# Shaping a minibinder to a pyruvyl transferase surface

The binder covers a loop and an adjoining helical stretch of the target, a polysaccharide pyruvyl transferase domain-containing protein from Alteromonadaceae. Here, hydrophobic side chains lie among positively charged lysines and arginines. All structures and binding effects below are model predictions, not experimental findings.

Target sequence: MNVTFSGFYGMKNTGDDCFCKVAEWGAQHYWGADTSYFFSKKIPKLSNKAKPIMKTLPYRLQFINELLLDRHFKKNKHLVYSGGSIFHGKDWWEMEYANKNFEKYDLKIGAIGVSVGPFDSVAHEKKVIEFMKRMSFLCVRDLKSYELVQSYNLDLACTHAFDLAGLLPKVDKLDLKAKQESTKSTIGLALCSFSGKTGKVRHENSERLQILASAINTLNAKRGGDVALRLFVFNGHELHGDMAATQEFVRLLDSTVSVELFDYVTDPMSMWHQIGECDAFLSFRLHGAIYAFMAHVPFLLAEVHEKASNFLKDIDWPEKFRVGDFEVSPDSLVSIVEKMLEGHDFSQSIKRCENDAEKNFTHAVFD

Starting binder, 78 residues: MSEEEKKEDKRMVIEILREQIIVEIDEYEDFIRELRESLEKHKKSTPDTEEARKLHKHLDELIESIKKFYEREFKKRR

Predicted starting complex, target first:
């Protein structure tokens, strides 16, 4: 069985790369897939059985790409949207291609680990509803998406699942004993630019970095210089990525803070192991928090967009570990992080989310 | 377009076709026909300029090179 996955791929985003990794792994383990195709020009580091179906060619040769794409879907009818805020109703060429060619190629369309909405307009929502009438199955990653789809009263198999990253413990088992052997308090941090995501910025980037740096410096001083900081660059885009904010943050730290920087790499499993070794995690990236959660690492997640708040609500995250969009004082942040470092058991919630993530593959309908 | 760019286009396309099993060797004649049809459709949608005519000539020659590539590959299977 061959499957073509579609999503926001090849954009140097570790979260989206994770979707590719889990999609390939899950297709092999649950669907008996041989080759996994990706509706993209570029893919992250995957097995040798993973193939992008779009080619990097000069614009003058794009008619060749289009023809090769058409021939691919003539032979390979299963198309699965894999992970993320896919169903927003805005223009997206790959989804418009599927909609245009649905009948021509007899496409069998599904989705795993996705969110539905929010929508900028009723027109966008209407486009999504019409597209869903063509789908065989839909596995959503959050309760809000599930309830919204149920309200449409469609003849569509819809499942309340979990984010694809919920399968990370099955994809690659962590060695939790290594974490227990460390004498230093290891704190992970995934920063991002706050420009423009919600249309509102509560802090200037520099103010947010100063709050974080003050908190880390204070905590390190209180603990006698025993803080080890791991910085994770989840987005490797040269212009819009996370490195610039991360480097600025490093300049604000006291020289006594031990710092290790993990730049973006195309292997999303590299960050999985490194995050699993942390004692606490502070994330401005949704998938930084999901990685930490699935690795049994207490975390704080900046609630700068609705998908972050939905995730925390869906896992019933403790109120004491919620900080909104980091509208807190440095001293309050230090106090919260100290509580995180006391150790917490989320095993039952993590196992539930892992089981729900498995539904993305066990509840698929290909007929 | 320079001769270097024309040669690089040929190398890129032939390499893609050699590496990808999208076009079955027994289907190459249909593929070549489809390439020509796609190019003709593109020609009709572009303004008739000297630059466009030069590009279209290059693309016609490229398609012919692809055809010759498949003719050689088909003979090898005999």
């Amino acid at each position: 069985m061959n499957v073509t996955f579609s999503g926001f791929y090849g954009m140097k985003n570790t979260g989206d790369d994770c979707f590719c990794k889990v999609a390939e792994w899950g297709a092999q383990h649950y669907w008996g897939a041989d080759t996994s195709y990706f509706f993209s020009k570029k893919i992250p580091k995957l097995s040798n059985k993973a193939k992008p179906i779009m080619k990097t060619l000069p614009y003058r040769l794009q008619f060749i790409n289009e023809l090769l794409l058409d021939r691919h879907f003539k032979k390979n009818k299963h198309l699965v949207y894999s992970g993320g805020s896919i169903f927003h109703g805005k223009d997206w060429w790959e989804m418009e291609y599927a909609n245009k060619n649905f009948e021509k190629y007899d496409l069998k369309i599904g989705a795993i680990g996705v969110s539905v909405g929010p929508f900028d307009s009723v027109a966008h929502e209407k486009k999504v509803i019409e597209f869903m009438k063509r789908m065989s199955f839909l596995c959503v990653r959050d309760l809000k998406s599930y309830e919204l789809v149920q309200s449409y009263n469609l003849d569509l198999a819809c499942t309340h699942a979990f984010d694809l990253a919920g399968l990370l413990p099955k994809v690659d088992k962590l060695d939790l004993k290594a974490k227990q052997e460390s004498t230093k308090s290891t704190i992970g941090l995934a920063l991002c630019s706050f420009s423009g995501k919600t249309g509102k910025v509560r802090h200037e980037n520099s103010e947010r970095l100063q709050i974080l740096a003050s908190a880390i410096n204070t905590l390190n001083a209180k603990r006698g210089g025993d803080v080890a900081l791991r910085l994770f660059v989840f987005n490797g885009h040269e212009l819009h990525g996370d490195m610039a904010a991360t480097q600025e943050f490093v300049r604000l730290l006291d020289s006594t803070v031990s710092v290790e920087l993990f730049d973006y790499v195309t292997d999303p499993m590299s960050m999985w192991h490194q995050i699993g070794e942390c004692d606490a995690f502070l994330s401005f990236r949704l998938h930084g928090a999901i990685y930490a959660f699935m690795a049994h690492v207490p975390f704080l997640l900046a609630e700068v967009h609705e998908k972050a708040s939905n995730f925390l609500k869906d896992i019933d995250w403790p109120e004491k570990f919620r900080v909104g969009d980091f509208e807190v004082s440095p001293d309050s942040l230090v106090s919260i992080v100290e509580k995180m470092l006391e150790g917490h058991d989320f095993s039952q919630s993590i196992k539930r989310c892992e089981n729900d993530a498995e539904k993305n593959f066990t509840h698929a309908v290909f007929d | 377009m320079s001769e270097e760019e024309k040669k690089e286009d040929k190398r890129m396309v032939i390499e893609i076709l050699r590496e990808q099993i999208i076009v079955e060797i027994d289907e190459y004649e249909d593929f070549i026909r489809e390439l020509r049809e796609s190019l003709e459709k593109h020609k009709k949608s572009t303004p008739d300029t000297e630059e466009a005519r030069k590009l279209h000539k290059h693309l016609d020659e490229l398609i012919e090179s692809i055809k010759k590539f498949y003719e050689r590959e088909f003979k090898k299977r005999r």

Each round applies swaps to the template, the best design so far, and is judged against it. Target residues are marked as such; all others are the binder's.

## Round 1: Met1Phe, Glu5Gln, Glu24Ile, Phe31Tyr

Met1 rests on target Arg60, which Glu5 grazes, and Glu24 brushes target Lys75. Phe31, in the first helix, lies against target Leu67, Leu68 and Arg71. What do these swaps do?

Result: Predicted affinity falls. Phe1 still meets target Arg60, but Tyr31 keeps only target Arg71, and Ile22 loses its backbone hydrogen bond to target Lys75. The added hydroxyl may suit the leucines poorly, though it is not tested alone.

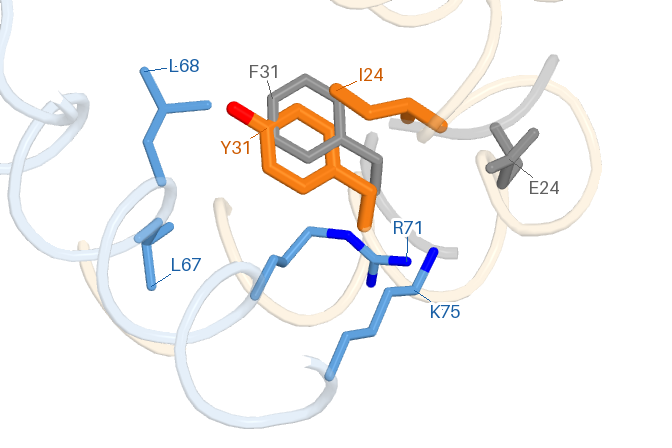
Phe31Tyr and Glu24Ile near target Leu67, Leu68, Arg71 and Lys75, with old side chains gray, new ones orange and target residues blue. In every panel, a dashed line is a polar contact in that particular model; the discussion ignores those that don't recur across predictions.

## Round 2: Ile22Gln, Phe31Tyr, Leu39His, Leu62Tyr

Ile22 and Phe31 both contact target Arg71, Leu39 sits against target Phe63, and Leu62 skims target Leu61 and Ile64. How do more polar replacements fare?

Result: Predicted binding is greatly reduced, with no reliable placement of the binder. Adding polarity at several hydrophobic contacts is a plausible cause.

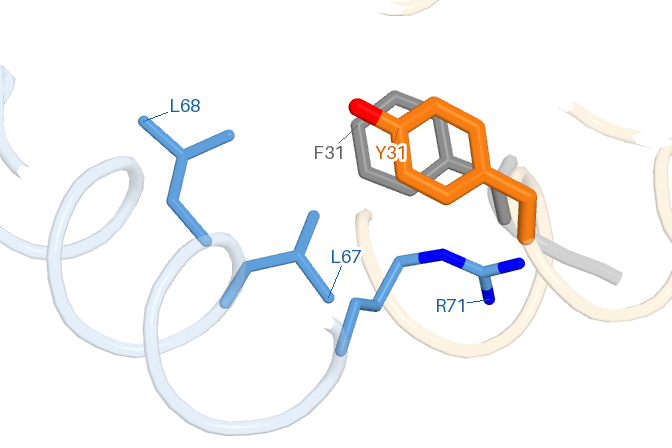
Phe31Tyr beside target Leu67, Leu68 and Arg71.

## Round 3: Val13Gln, Gln20Glu, Glu24Val, Leu35Val

Val13 and Leu35 touch target Ile64, and Leu35 also reaches target Leu67. Gln20 leans on target Lys55, while Glu24 grazes target Lys75. Which way does the prediction move?

Result: The variant is far inferior by the score, and its position is uncertain. Polar Gln13 and shorter Val35 may leave target Ile64 poorly covered.

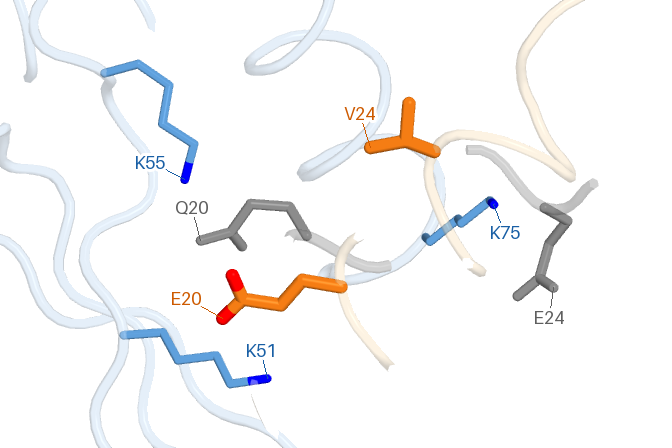
Gln20Glu and Glu24Val, overlaid on the template's pose, with target Lys51, Lys55 and Lys75.

## Round 4: Asp9His, Phe31Trp

Asp9 forms a salt bridge with target Arg60 and touches target Leu61. Phe31 covers target Leu67, Leu68 and Arg71. What follows from a histidine and a larger ring?

Result: Predicted affinity drops sharply, leaving no trustworthy arrangement. Histidine removes a negative charge and tryptophan may crowd the target helix; either could be responsible.

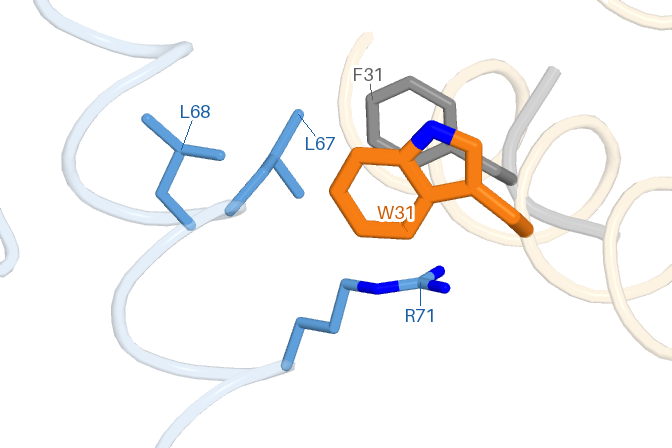
Phe31Trp with target Leu67, Leu68 and Arg71.

## Round 5: Glu34Ala, Leu35Asn

Glu34 pairs with target Arg71 and lies along target Leu67. Its neighbor Leu35 contacts target Ile64 and Leu67. How does the first helix take these swaps?

Result: The modelled interface deteriorates severely, and no dependable pose emerges. Alanine cannot form the salt bridge, and asparagine's amide is probably costly to bury against hydrocarbon.

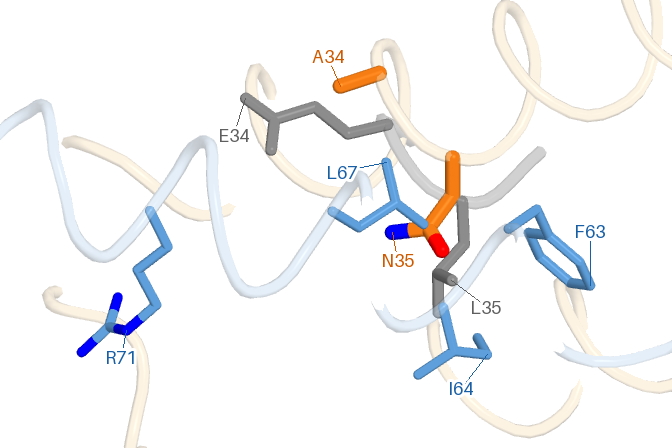
Leu35Asn and Glu34Ala near target Phe63, Ile64, Leu67 and Arg71.

## Round 6: Gln20Glu, Ile22Glu, Leu59Met, Leu62Ile

Gln20 touches target Lys55, and Ile22 meets target Arg71 and Lys75. In the second helix, Leu59 contacts target Phe63, while Leu62 skims target Leu61 and Ile64. What is the net effect?

Result: Predicted affinity decreases. Glu20 gains a salt bridge to target Lys55, and Met59 touches target Arg60 and Phe63. However, Glu22 has no lasting contact, and Glu27 lets go of target Arg71 and Lys75. Complementary charge apparently does not guarantee a useful pairing.

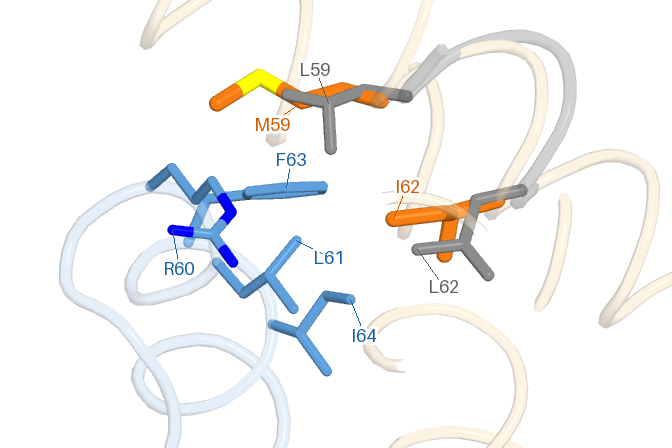
Leu59Met and Leu62Ile with target Arg60, Leu61, Phe63 and Ile64.

## Round 7: Val13Leu, Gln20Glu, His58Tyr, Phe74Gln

Val13 rests on target Ile64 and Gln20 on target Lys55. Neither His58 nor Phe74 touches the target consistently. How does this set compare?

Result: Predicted binding is essentially unchanged, so the template stays. Glu20 now meets target Leu68 and pairs with target Arg71, while Glu27 loses its salt bridges and Leu13 only grazes target Ile64. Gains and losses seem to cancel.

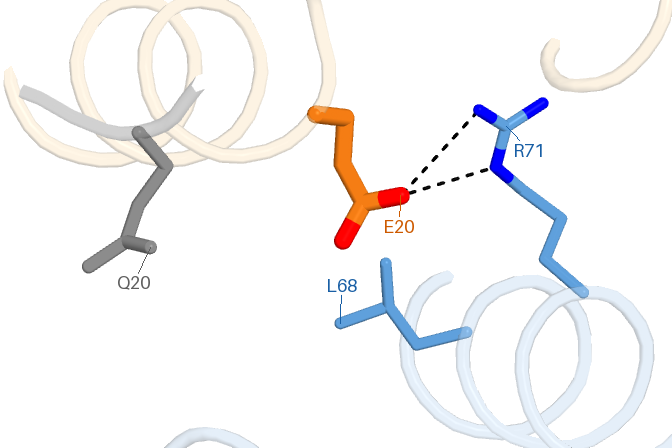
Gln20Glu near target Leu68 and Arg71, with the old binder overlaid on the new pose.

## Round 8: Glu5Asp, Leu17Phe, Ile22Arg, Glu34Ala

Glu5 brushes target Arg60, and Leu17 brushes target Leu68. Ile22 lies against target Arg71, with which Glu34 forms a salt bridge. What happens to the interface?

Result: The design is inferior by the score. Phe17 and Arg22 find no steady partner, and Ala34 merely skims target Leu67, although Gln20 gains a hydrogen bond to target Arg71. Losing an acid and adding a base probably suits this positive surface badly.

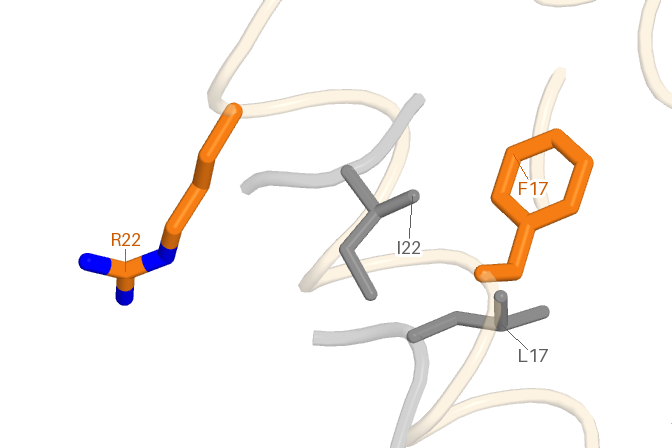
Ile22Arg and Leu17Phe, with the old binder overlaid on the new pose and no target residue close enough to draw.

## Round 9: Leu59Lys, Leu62Glu

Leu59 sits against target Phe63, and Leu62 lightly touches target Leu61 and Ile64. How does charge fare here?

Result: Predicted affinity falls steeply, and the binder cannot be placed with confidence. Charged groups are expensive to bury, and these may also disturb the binder's own packing.

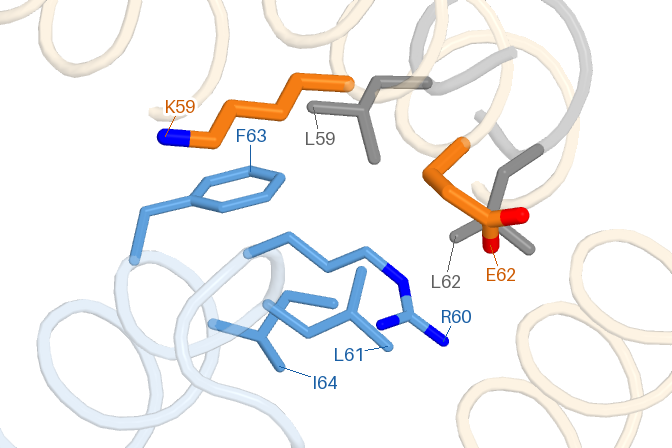
Leu59Lys and Leu62Glu near target Arg60, Leu61, Phe63 and Ile64.

## Round 10: Glu24Asn, Glu27Tyr

Glu24 grazes target Lys75, while Glu27 forms salt bridges with target Arg71 and Lys75. What do neutral side chains do?

Result: Predicted binding is reduced. Neither new residue holds a contact, and Ile22 loses its backbone hydrogen bond to target Lys75. Ile16 and Gln20 reach target Leu68, but this apparently does not replace the charge pairing.

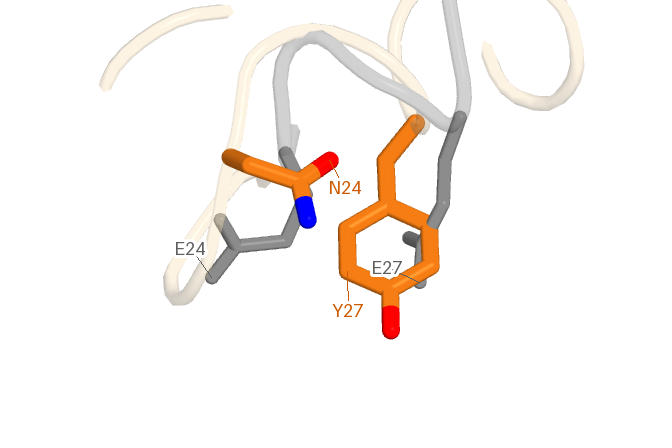
Glu27Tyr and Glu24Asn, with the old binder overlaid on the new pose and no target residue within drawing range.

## Round 11: Ile16Leu, Leu17Ala, Gln20Glu, Ser38Ala

Ile16 contacts target Lys55 and Leu57, and Gln20 also touches target Lys55. Leu17 brushes target Leu68, and Ser38 brushes target Phe63. How does this combination perform?

Result: Predicted affinity rises, and the variant becomes the template. The binder shifts, bringing Leu16 onto target Leu61 and Ile64, Ala17 onto target Pro58, and Ala38 onto target Phe63. Glu20 makes a backbone hydrogen bond to target Lys55, and Glu19 makes a hydrogen bond to the backbone of target Thr56. Met1 and Asp9 release target Arg60.

A closer fit to the target loop may explain the gain. No single swap can be credited, and Gln20Glu also appears in variants that brought no gain.

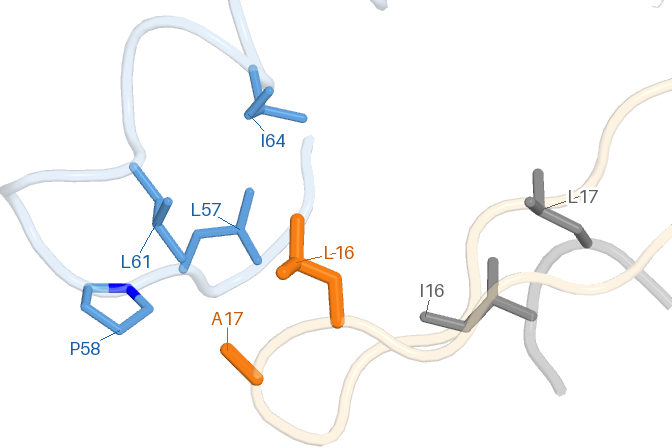
Ile16Leu and Leu17Ala near target Leu57, Pro58, Leu61 and Ile64, with the old binder overlaid on the new pose.

## Round 12: Asp30Asn, Leu59Ile

In the current template, Asp30 skims target Arg71, and Leu59 lies against target Leu61 and Phe63. What comes of two chemically conservative swaps?

Result: Predicted affinity decreases dramatically, with no credible pose. Isoleucine branches nearer the backbone and may fit the helix or target less well, but the lost charge could also matter.

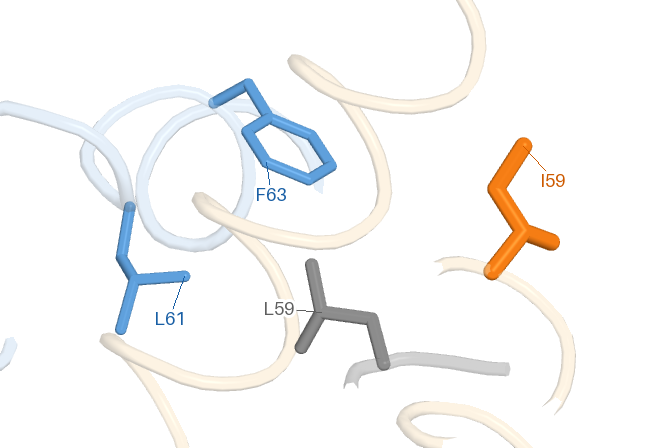
Leu59Ile, overlaid on the template's pose, with target Leu61 and Phe63.

## Round 13: Glu19Asp, Glu34Tyr, Ala52Asp, Leu59Ile

Glu19 lies along target Lys55, Thr56 and Leu57, and Glu34 pairs with target Arg71 and Lys74. Ala52 grazes target Arg60, while Leu59 touches target Leu61 and Phe63. Where does this variant land?

Result: It is far inferior by the score, and its placement is unresolved. Asp19 has less reach, Tyr34 cannot form salt bridges, and Leu59Ile recurs from round 12. Any of these could contribute.

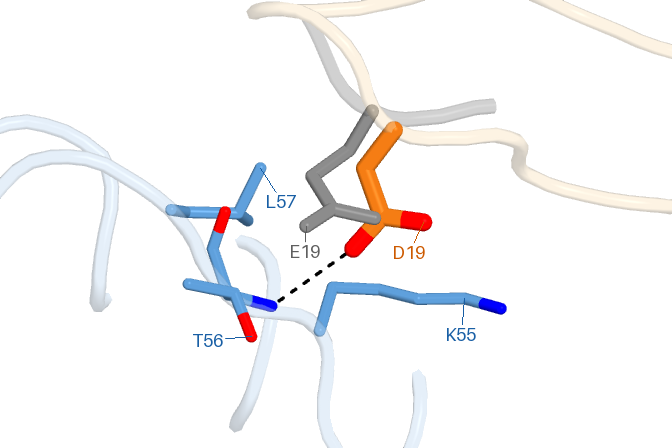
Glu19Asp beside target Lys55, Thr56 and Leu57.

## Round 14: Glu5Leu, Arg18Gly

Neither Glu5, in the first strand, nor Arg18, in a loop, holds a steady target contact. What effect do these swaps have?

Result: The modelled interface improves, and both swaps are carried forward. Neither new residue contacts the target steadily. Elsewhere, Met1 gains target Leu61 and Leu39 gains target Phe63, while Leu16 leaves target Ile64 and Leu55 leaves target Leu61. These contacts do not clearly explain the gain; glycine might ease the loop's turn.

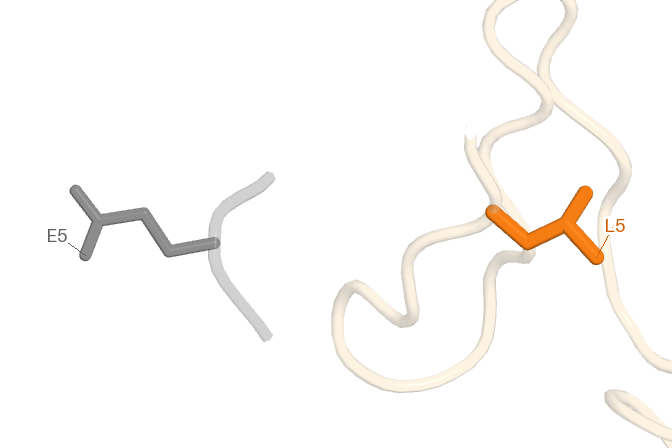
Glu5Leu, with the old binder overlaid on the new pose and no target residue near enough to show.

## The resulting design

The best design combines the swaps of rounds 11 and 14. It is far superior to the start by the score, with a confidently predicted interface.

Final binder: MSEELKKEDKRMVIELAGEEIIVEIDEYEDFIRELREALEKHKKSTPDTEEARKLHKHLDELIESIKKFYEREFKKRR

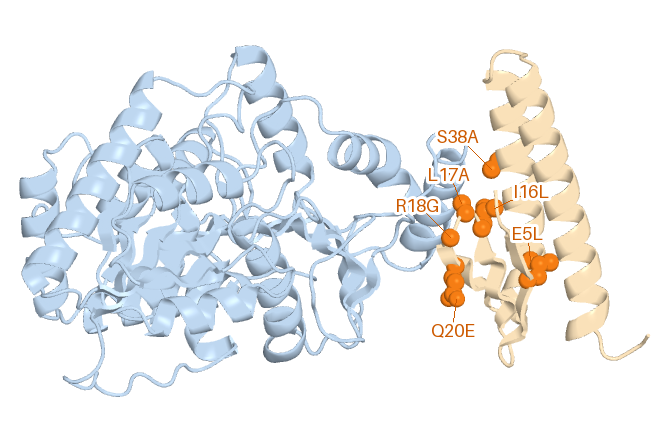
The whole complex, with the target pale blue, the binder pale orange and side chains that differ from the start as orange spheres.

## What this target wants

The predictions favor hydrophobic cover flanked by acids. Ala38, Leu39, His42 and Leu59 gather around target Phe63, while Met1, Leu16 and Leu59 cover target Leu61. Leu35 meets target Leu67, and Leu55 rests on target Arg60. On the basic flank, Phe31 lies against target Arg71, Glu27 pairs with target Arg71 and Lys75, and Glu34 with target Arg71 and Lys74.

Along the target loop, the favored design has a small Ala17 against target Pro58, Glu19 along target Lys55 to Leu57, and a backbone hydrogen bond from Glu20 to target Lys55.

Since swaps always come in groups, the cautions are inferences. The predictions disfavor polar or charged replacements at Ile22, Leu35, Leu39, Leu59 and Leu62, larger rings at Phe31, isoleucine at position 59, and removal of the acids at positions 27 and 34.